# Supplementary Note: Interface Chemistry of a Nanobody Modelled on Procollagen C-Endopeptidase Enhancer 2

## The site and its chemical problem

The target is procollagen C-endopeptidase enhancer 2 from a ray-finned fish (Actinopteri), and the binder is a nanobody, a single antibody domain. The chosen site is awkward because it mixes two kinds of surface. Aromatic and aliphatic side chains offer greasy patches that reward snug, nonpolar contact, while several arginines between them carry positive charge that calls for acidic partners. A lone aspartate lies close to one of those arginines, so a charge that suits one may repel the other.

Every structure and every outcome below is computed, not measured, and experiments could disagree.

Target sequence: MMFSVSLCLRPVFLCGGEHVAESGFIASEGFPSHYKPNSKCTWYITVPEGNVVMLSFRIFDLEADPQCRYDFLEVYNGHAHTSQRLGRFCGTFRPGALISTSNKMMVEMVSDSETTGRGFIVAFSAGKPHVDGTARKP

Starting nanobody sequence: EVKLVESGGGLVQPGGSLRLSCAASGSTDPIIYMGWYRQTPGKQRDLVADITSDGTPKYGDSVKGRFTISRDNTKNTVYLQMNSLKPEDTAVYYCYGIDSDFDEYWGQGTQVTVSS

Structure prediction before any mutation:
């Protein structure tokens, strides 16, 4: 009996997609398996209107390069490549917390070589817009 | 709640060896990723080695060939065998884990000092 009760489907992370929720996770395809080479994946995050998107990285492991020219993750303050780029990251040091100015954020991962790493997994959540806790600033 | 407890740190001469252990307890969810990070004063935590539940290890470039990570699923424990230790390996070593709900856990850290 315990085998039939305990069986759970393992979550499957795909290459990109749309994520419309108050909170959740996005991760490189096949996480925690190594990410695929020669890949480009784009995740579109939308949280409830009136909130901002907050990212908090759990694991980050992309092939290192001083300018992140080959394998990288980019985060945008909106759903378009014309949106402000919040950062471009590679290597094994986690990006710090990232916060959008609207309820939309885009994450894009690019890889180009046979050398790979664990990829990434990041929590996203809806947060309050960045307004001073005193209600307003002069 | 998951609790990660490190052990095995200490003082060792250059060229020596240490074995770190990290035991996970209190988890109702499987731990799908475990690893070791290290931190020196003034720097960010740096990935040393990790291992997934299928037993596949990965190593940072500075420790590859000298360190070996392994996992004992029956004890819910990971080990870091550190050989050919160098002064630059001196750091606080933290165990890190992620469960199947992707909640993260850090141990308290164990000091490794490599000095003559």
């Amino acid at each position: 009996m315990m085998f039939s009760v305990s069986l759970c489907l393992r979550p499957v992370f795909l290459c990109g997609g749309e994520h419309v929720a108050e909170s959740g996770f996005i991760a490189s395809e096949g996480f925690p398996s190594h990410y695929k080479p020669n890949s480009k994946c784009t995740w579109y995050i939308t949280v409830p209107e009136g909130n901002v998107v907050m990212l908090s990285f759990r694991i980050f492991d992309l092939e290192a390069d001083p300018q992140c020219r080959y394998d990288f993750l980019e985060v945008y303050n909106g759903h378009a490549h014309t949106s402000q780029r919040l950062g471009r990251f590679c290597g094994t040091f986690r990006p710090g917390a990232l916060i959008s100015t609207s309820n939309k954020m885009m994450v894009e991962m690019v890889s180009d070589s046979e050398t790979t790493g664990r990829g990434f997994i990041v929590a996203f959540s809806a947060g309050k817009p960045h307004v001073d806790g005193t209600a307003r600033k002069p | 709640e998951v609790k990660l407890v490190e052990s095995g740190g200490g003082l060792v001469q250059p060229g020596g060896s240490l074995r770190l252990s990290c035991a996970a307890s209190g988890s109702t969810d499987p731990i799908i990723y475990m690893g070791w990070y290290r931190q020196t004063p003034g720097k960010q935590r740096d990935l040393v080695a990790d291992i997934t539940s299928d037993g596949t290890p990965k190593y940072g470039d500075s420790v590859k060939g000298r360190f070996t990570i392994s996992r004992d699923n029956t004890k819910n424990t990971v080990y870091l065998q550190m050989n050919s230790l160098k002064p630059e390996d001196t750091a606080v070593y933290y165990c890190y884990g992620i469960d199947s709900d992707f909640d993260e856990y850090w141990g308290q850290g164990t000091q490794v000092t490599v000095s003559s």

Numbering runs sequentially along each chain, so binder positions do not follow the usual antibody schemes. In the starting model, the binder's CDR2 faces the target's R118 and D61: D50 forms a salt bridge with R118 despite sitting near the like-charged D61, and K58 forms one with D61. In CDR3, F102 fills a pocket lined by the target's F13, F25 and I121, Y96 and I98 lie against I59, and E104 pairs with R58 and R94. CDR1 adds Y33, against I59 and R118. The framework residues Q44, D46 and L47 lean on T92 and F93. Each variant below is compared with the parent, the best design so far.

## CDR2 and the R118–D61 charge pair

The first variant carries two edits in CDR2, D50Y and K58E. In the parent, binder D50 is bridged to target R118, and binder K58 is bridged to D61 while also touching H34, G117 and R118. What happens to predicted binding with D50Y and K58E is that it goes down, and a long way. The binder settles in a different pose, where Y50 meets P32 and hydrogen-bonds to S33, and E58 finds no lasting partner. A likely reason is charge: both salt bridges are gone, and a glutamate is poorly matched to D61. The parent is unchanged.

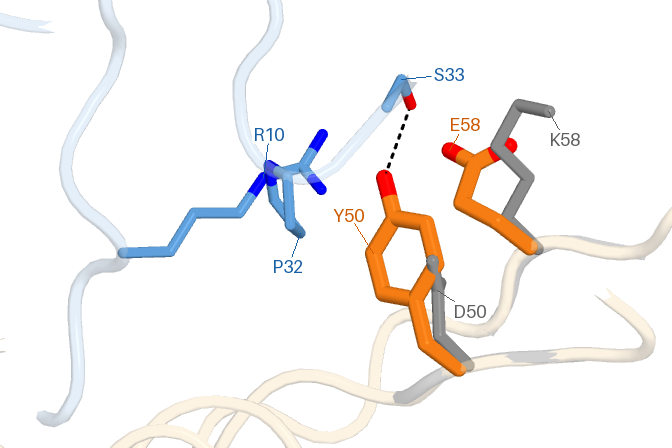
Close-up of D50Y and K58E, with the old side chains in gray, the new ones in orange, and the target's R10, P32 and S33 in blue. Only one of the repeated predictions is pictured each time, with dashes for its possible hydrogen bonds; some don't hold up in repeat predictions, and the text doesn't count them.

Next comes P57T, also in CDR2. The parent's P57 only grazes target R118. With P57T in place, predicted binding falls steeply. T57 grazes R118 just as the proline did, but the pose shifts. The neighboring T56 gains a hydrogen bond to R118, while Y33 and D50 lose packing against that arginine and K58 loses G117. These losses fit the direction of the result, though such a light contact does not explain its size. The parent stays as it was.

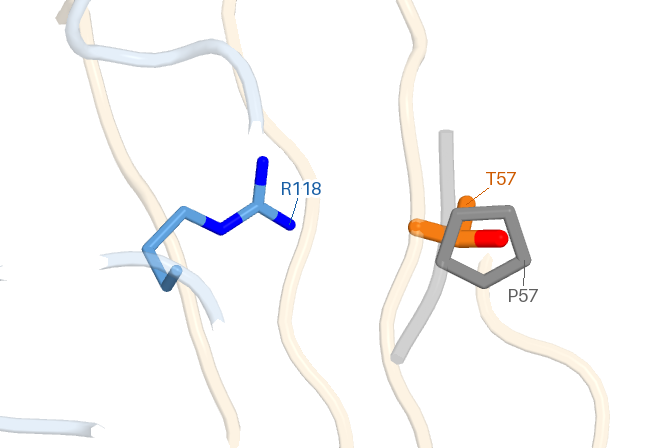
Close-up of P57T beside the target's R118.

## CDR2 and the tip of CDR3

This variant joins T52I in CDR2 to S100E in CDR3. Binder T52 rests on target P32 and R118, whereas S100 has no lasting contact with the target. The variant with T52I and S100E is likely to bind the target more avidly than the parent, by a plain margin. I52 keeps both of T52's neighbors, and E100 now lies against R10, although Y33 gives up its contact with R118. One inference is that a greasier side chain suits P32 and an acid suits R10, but the edits arrive together and their shares cannot be separated. Both are carried forward in the new parent.

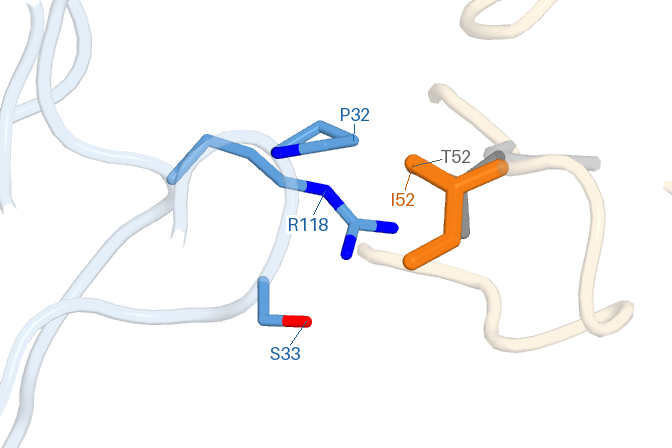
Close-up of T52I with the target's P32, S33 and R118.

## The acidic face of CDR3

E100D shortens the acid at the tip of CDR3, where the parent's E100 lies against target R10. It seems that E100D, when placed in the parent, is inconsequential for predicted binding. D100 still touches R10. The probable reason is that the negative charge facing the arginine is kept, with only a little length lost. The parent keeps E100.

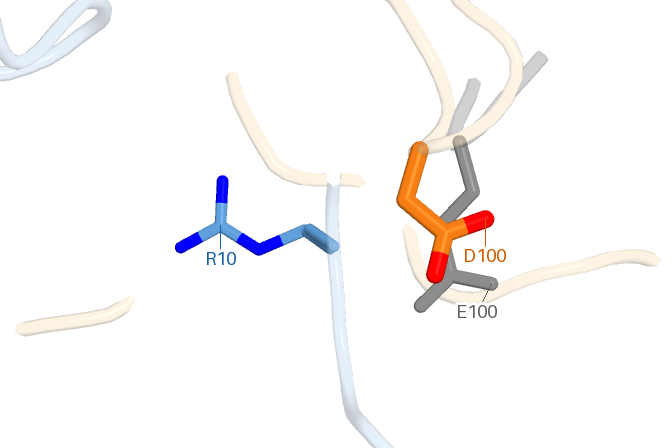
Close-up of E100D with the target's R10.

One position along, D101V replaces an acid with a nonpolar side chain. The parent's D101 comes only marginally near target F25. What happens to modelled binding with D101V is that it stays put. V101 is just as marginal to F25, so the side chain probably sits too far out for its character to matter much. The edit is not adopted.

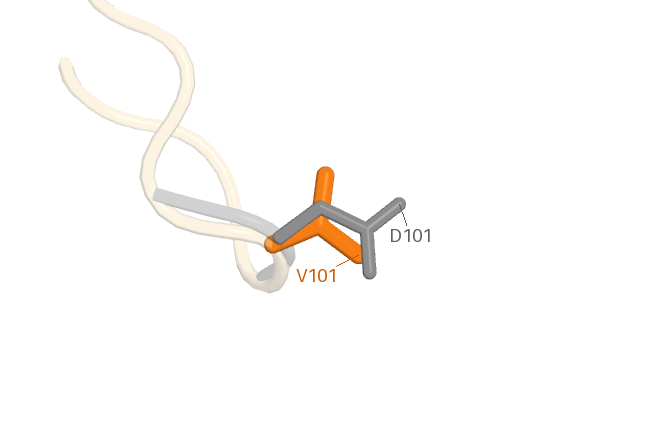
Close-up of D101V, where no target residue is close enough to be drawn.

E100W returns to the tip of CDR3 and puts a large aromatic where the parent's E100 meets target R10. With E100W in place, predicted binding falls by a large margin. W100 touches both R10 and P11, and Y33 regains R118, but Y96 loses its packing against I59. The new side chain makes more contact than the old one, so contact alone does not account for the drop. The loss of negative charge opposite R10 is a reasonable suspect. E100 remains in the parent.

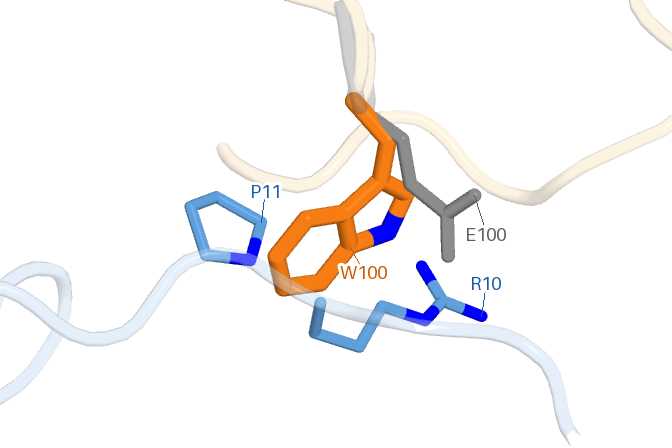
Close-up of E100W with the target's R10 and P11.

D101N exchanges the neighboring acid for its uncharged amide. As before, the parent's D101 is only marginally near target F25. The D101N variant is likely to bind the target about as well as the parent. N101 sits much as D101 did, which fits the idea that this side chain is largely a bystander. The parent is retained.

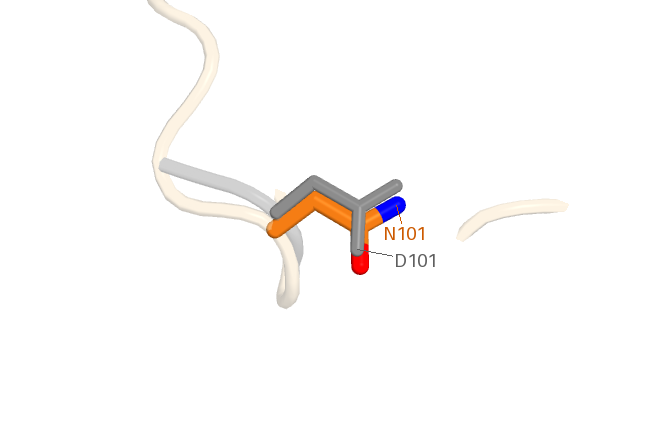
Close-up of D101N, again with no target residue near enough to be drawn.

E104D shortens another CDR3 acid. The parent's E104 lies against target R58 and forms salt bridges with both R58 and R94. It seems that E104D, when placed in the parent, is inconsequential for predicted binding. D104 holds R58 but loses the bridge to R94. Elsewhere, the backbone of E100 hydrogen-bonds to R10, and D101 forms a salt bridge with R10. The shorter acid keeps its charge, and the new contacts at R10 may offset what is lost at R94. The parent keeps E104.

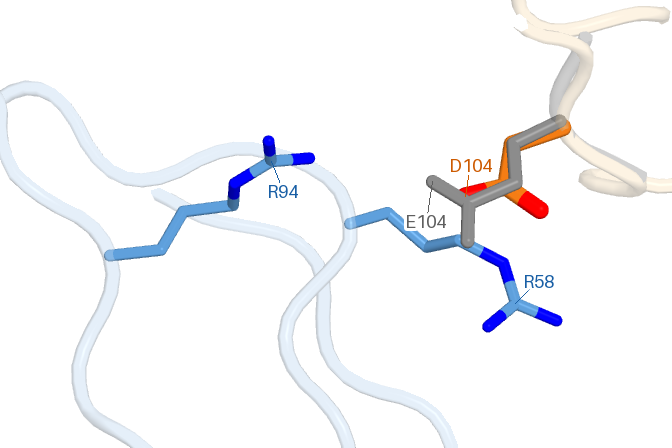
Close-up of E104D with the target's R58 and R94.

## CDR1 and the base of CDR2

I51W places a bulky aromatic at the base of CDR2, where the parent's I51 only brushes target R118. What happens to predicted binding with I51W is that it goes down, by a wide margin. W51 gains nothing on the target, and the nearby K58 loses its packing against H34, G117 and R118. Size is the likely culprit, with the larger side chain disturbing its neighbors. The parent is unchanged.

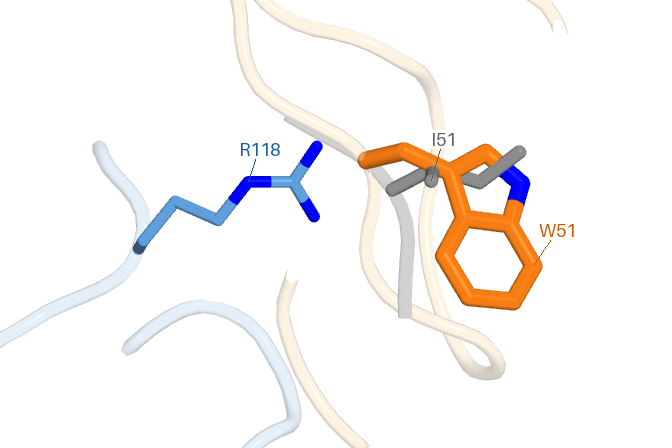
Close-up of I51W with the target's R118.

Y33W swaps one aromatic for a larger one in CDR1. In the parent, Y33 rests on target I59. With Y33W in place, predicted binding falls far below the parent's. W33 spreads over F31, P32 and I59, but the pose shifts: Q44 leaves F93, I52 leaves P32, and D50 moves away from D61. The extra bulk probably buys local contact at the expense of the wider interface. Y33 stays.

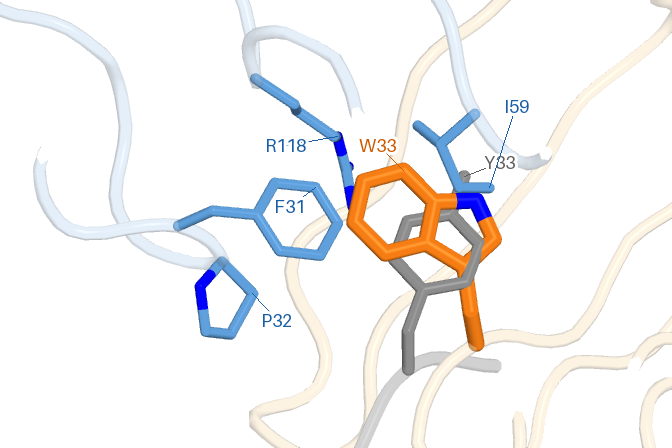
Close-up of Y33W with the target's F31, P32, I59 and R118.

Y33H and D50G are made together. The parent's Y33 rests on target I59, while D50 is bridged to R118 and lies near D61. The variant with Y33H and D50G is likely to bind the target far less avidly than the parent. The model does not settle on a trustworthy arrangement, so the new contacts cannot be read. The edits do remove a large aromatic and a negative charge, either of which could matter, and the pair does not show which does. Neither is kept.

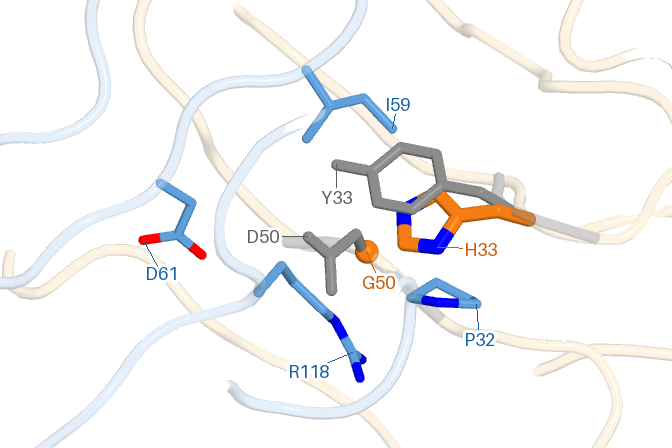
Close-up of Y33H and D50G, laid onto the earlier design's pose, with the target's P32, I59, D61 and R118.

I32L and I51A pair a CDR1 edit with one in CDR2. The parent's I32 skims target R10 and P32, and I51 brushes R118. It seems that I32L with I51A, when placed in the parent, is strongly unfavorable to predicted binding. L32 now rests on P32 and A51 touches nothing lasting, while D50 loses packing against R118 and K58 loses H34 and G117. Alanine's small size may leave the base of CDR2 poorly supported, but the leucine cannot be cleared of blame. The parent is retained.

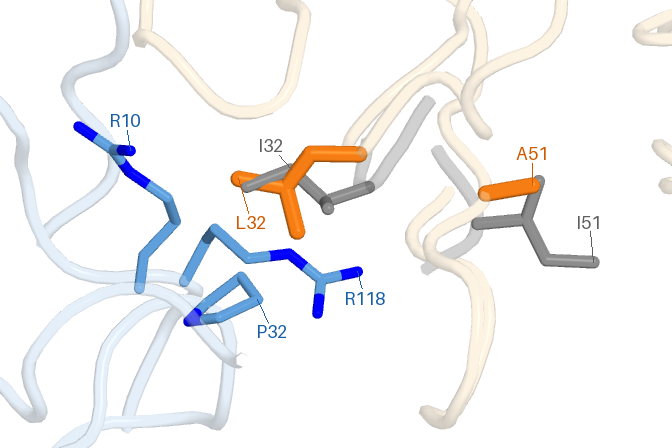
Close-up of I32L and I51A with the target's R10, P32 and R118.

## The hydrophobic center of CDR3

I98L exchanges one aliphatic side chain for another of the same size but different branching. The parent's I98 lies against target R58 and I59. What happens to predicted binding with I98L is that it goes up, by a plain margin. L98 keeps R58 and I59 and adds F31, while Y96 loses its packing against R94. Since this edit stands alone, the gain belongs to it, and the added nonpolar contact with F31 is the likely reason. I98L joins T52I and S100E in the new parent.

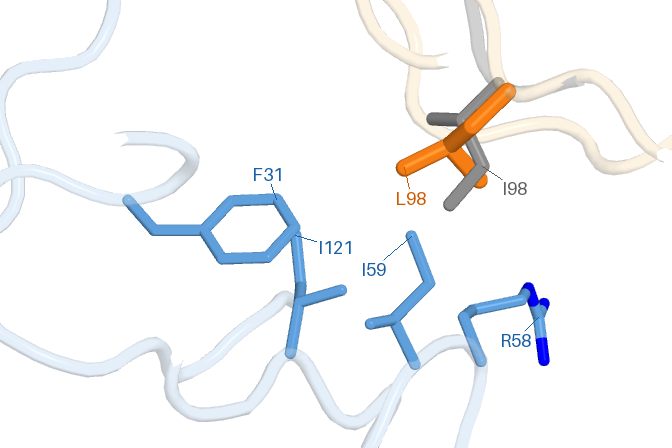
Close-up of I98L with the target's F31, R58, I59 and I121.

E104D is tried again, now beside L98. In this parent, E104 lies against target R58 and forms a salt bridge with R94. With E104D in place, predicted binding stays level. D104 still touches R58 but loses the bridge to R94, where binder Y37 steps in with a hydrogen bond and packing, joined by W106. Those replacements may make up for the lost bridge. E104 is kept.

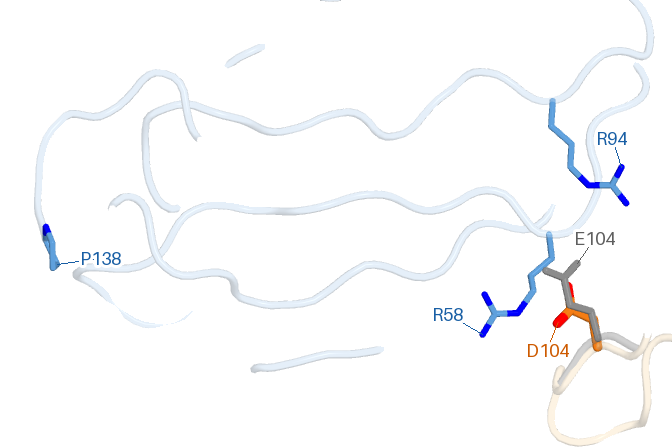
Close-up of E104D with the target's R58, R94 and P138.

## Aromatic positions across the loops

D50Y and F102Y are combined across CDR2 and CDR3. The parent's D50 is bridged to target R118, and F102 sits among P11, F13, F25 and I121 while its backbone hydrogen-bonds to R58. The variant with D50Y and F102Y is likely to bind the target far less avidly than the parent. Y50 reaches only P32. Y102 keeps its nonpolar neighbors and also touches R58, but the backbone hydrogen bond is lost. The pose shifts as well, costing D46 its contact with F93, I52 its contact with P32, and T56 its backbone hydrogen bond to R118. Loss of the charge at D50 is a plausible cause, though the share due to F102Y is unknown. The parent stands.

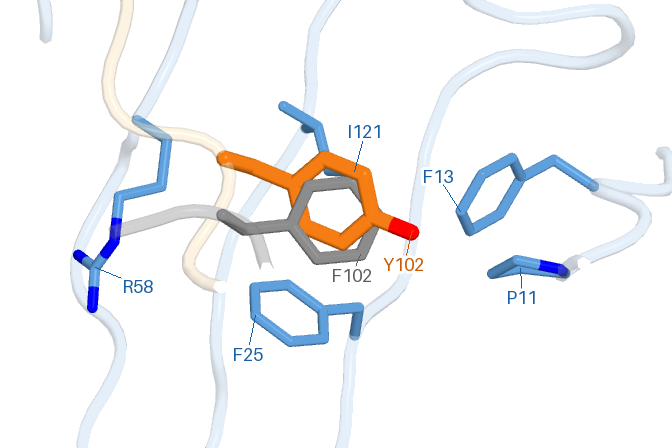
Close-up of F102Y with the target's P11, F13, F25, R58 and I121.

Y33F and Y96Q alter two tyrosines. In the parent, both lie against target I59, and the side chain of Y96 also hydrogen-bonds to the backbone of R58. It seems that Y33F with Y96Q, when placed in the parent, is unfavorable to predicted binding, plainly so. F33 keeps I59 and adds R118, while Q96 keeps the hydrogen bond but leaves I59. The missing aromatic ring at position 96 is the likelier cause, though the pairing prevents certainty. Neither edit is kept.

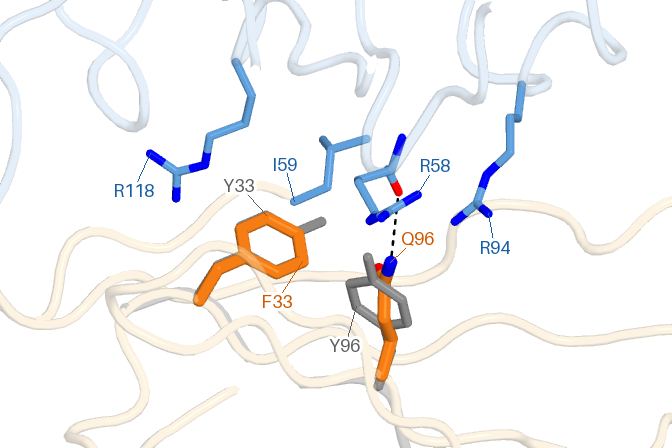
Close-up of Y33F and Y96Q with the target's R58, I59, R94 and R118.

## The outer edge of CDR2

P57R places a long, charged side chain where the parent's P57 only grazes target R118. What happens to predicted binding with P57R is that it stays put. R57 also merely grazes R118, and like charges give it little reason to come closer. Away from the edit, A24 and I31 pick up contacts with M2, with no visible benefit. Proline is evidently not essential here, which leaves the steep fall with P57T unexplained. The parent is unchanged.

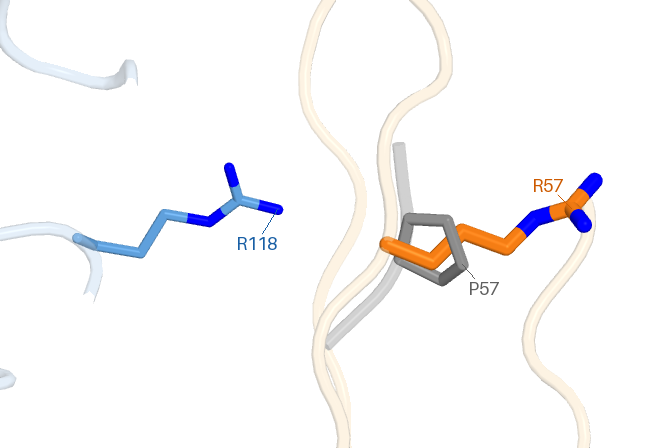
Close-up of P57R with the target's R118.

## The resulting interface

The best design overall is the starting nanobody with T52I, S100E and I98L, and it is predicted to bind far better than the start.

Best design sequence: EVKLVESGGGLVQPGGSLRLSCAASGSTDPIIYMGWYRQTPGKQRDLVADIISDGTPKYGDSVKGRFTISRDNTKNTVYLQMNSLKPEDTAVYYCYGLDEDFDEYWGQGTQVTVSS

In its model, E100 forms a salt bridge with target R10, L98 covers F31, R58 and I59, and I52 rests on P32 and R118. The starting contacts of D50, K58 and F102 persist around them.

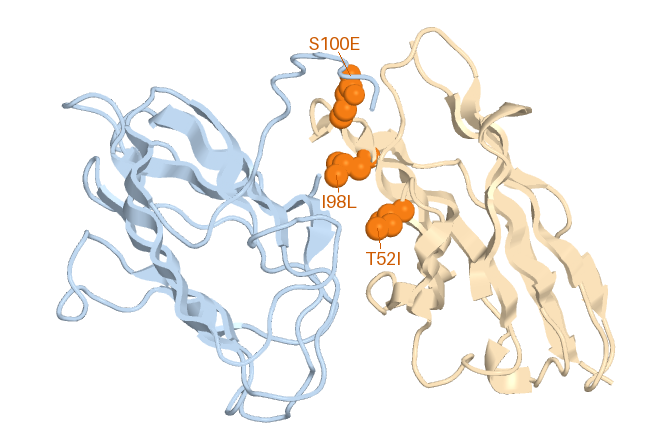
The whole complex, with the target in pale blue, the binder in pale orange, and the side chains that differ from the start shown as orange spheres.

## What this target wants from a binder

The predictions favor a binder that answers the target's arginines with acids and its greasy patches with well-fitted nonpolar side chains. Opposite R10, position 100 wants a negative charge: glutamate and aspartate score alike, and tryptophan does much worse. Position 104, facing R58 and R94, likewise accepts either acid. At position 50, an acid facing R118 looks important, since every variant lacking it falls far, but each of those also carries a second edit. The same caution applies to K58, whose lysine suits D61.

Among the nonpolar positions, 98 gives the clearest lesson: leucine is preferred to isoleucine, probably because it also reaches F31. Isoleucine at 52 is promising against P32 but was never separated from S100E. F102 fills a nonpolar pocket and is best left alone, although its one replacement came with D50Y. Y96 seems to need its aromatic ring against I59, again on paired evidence.

Bulk needs restraint. Tryptophan is costly at 33 and at 51, even where it adds contacts, and alanine at 51 also appears in a failing pair, so the original tyrosine and isoleucine are the safer choices. Position 101 tolerates change and offers little leverage. Position 57 accepts arginine but not threonine, for reasons the contacts do not reveal. The broader warning is to judge an edit by what the whole interface keeps, not only by what the new side chain touches.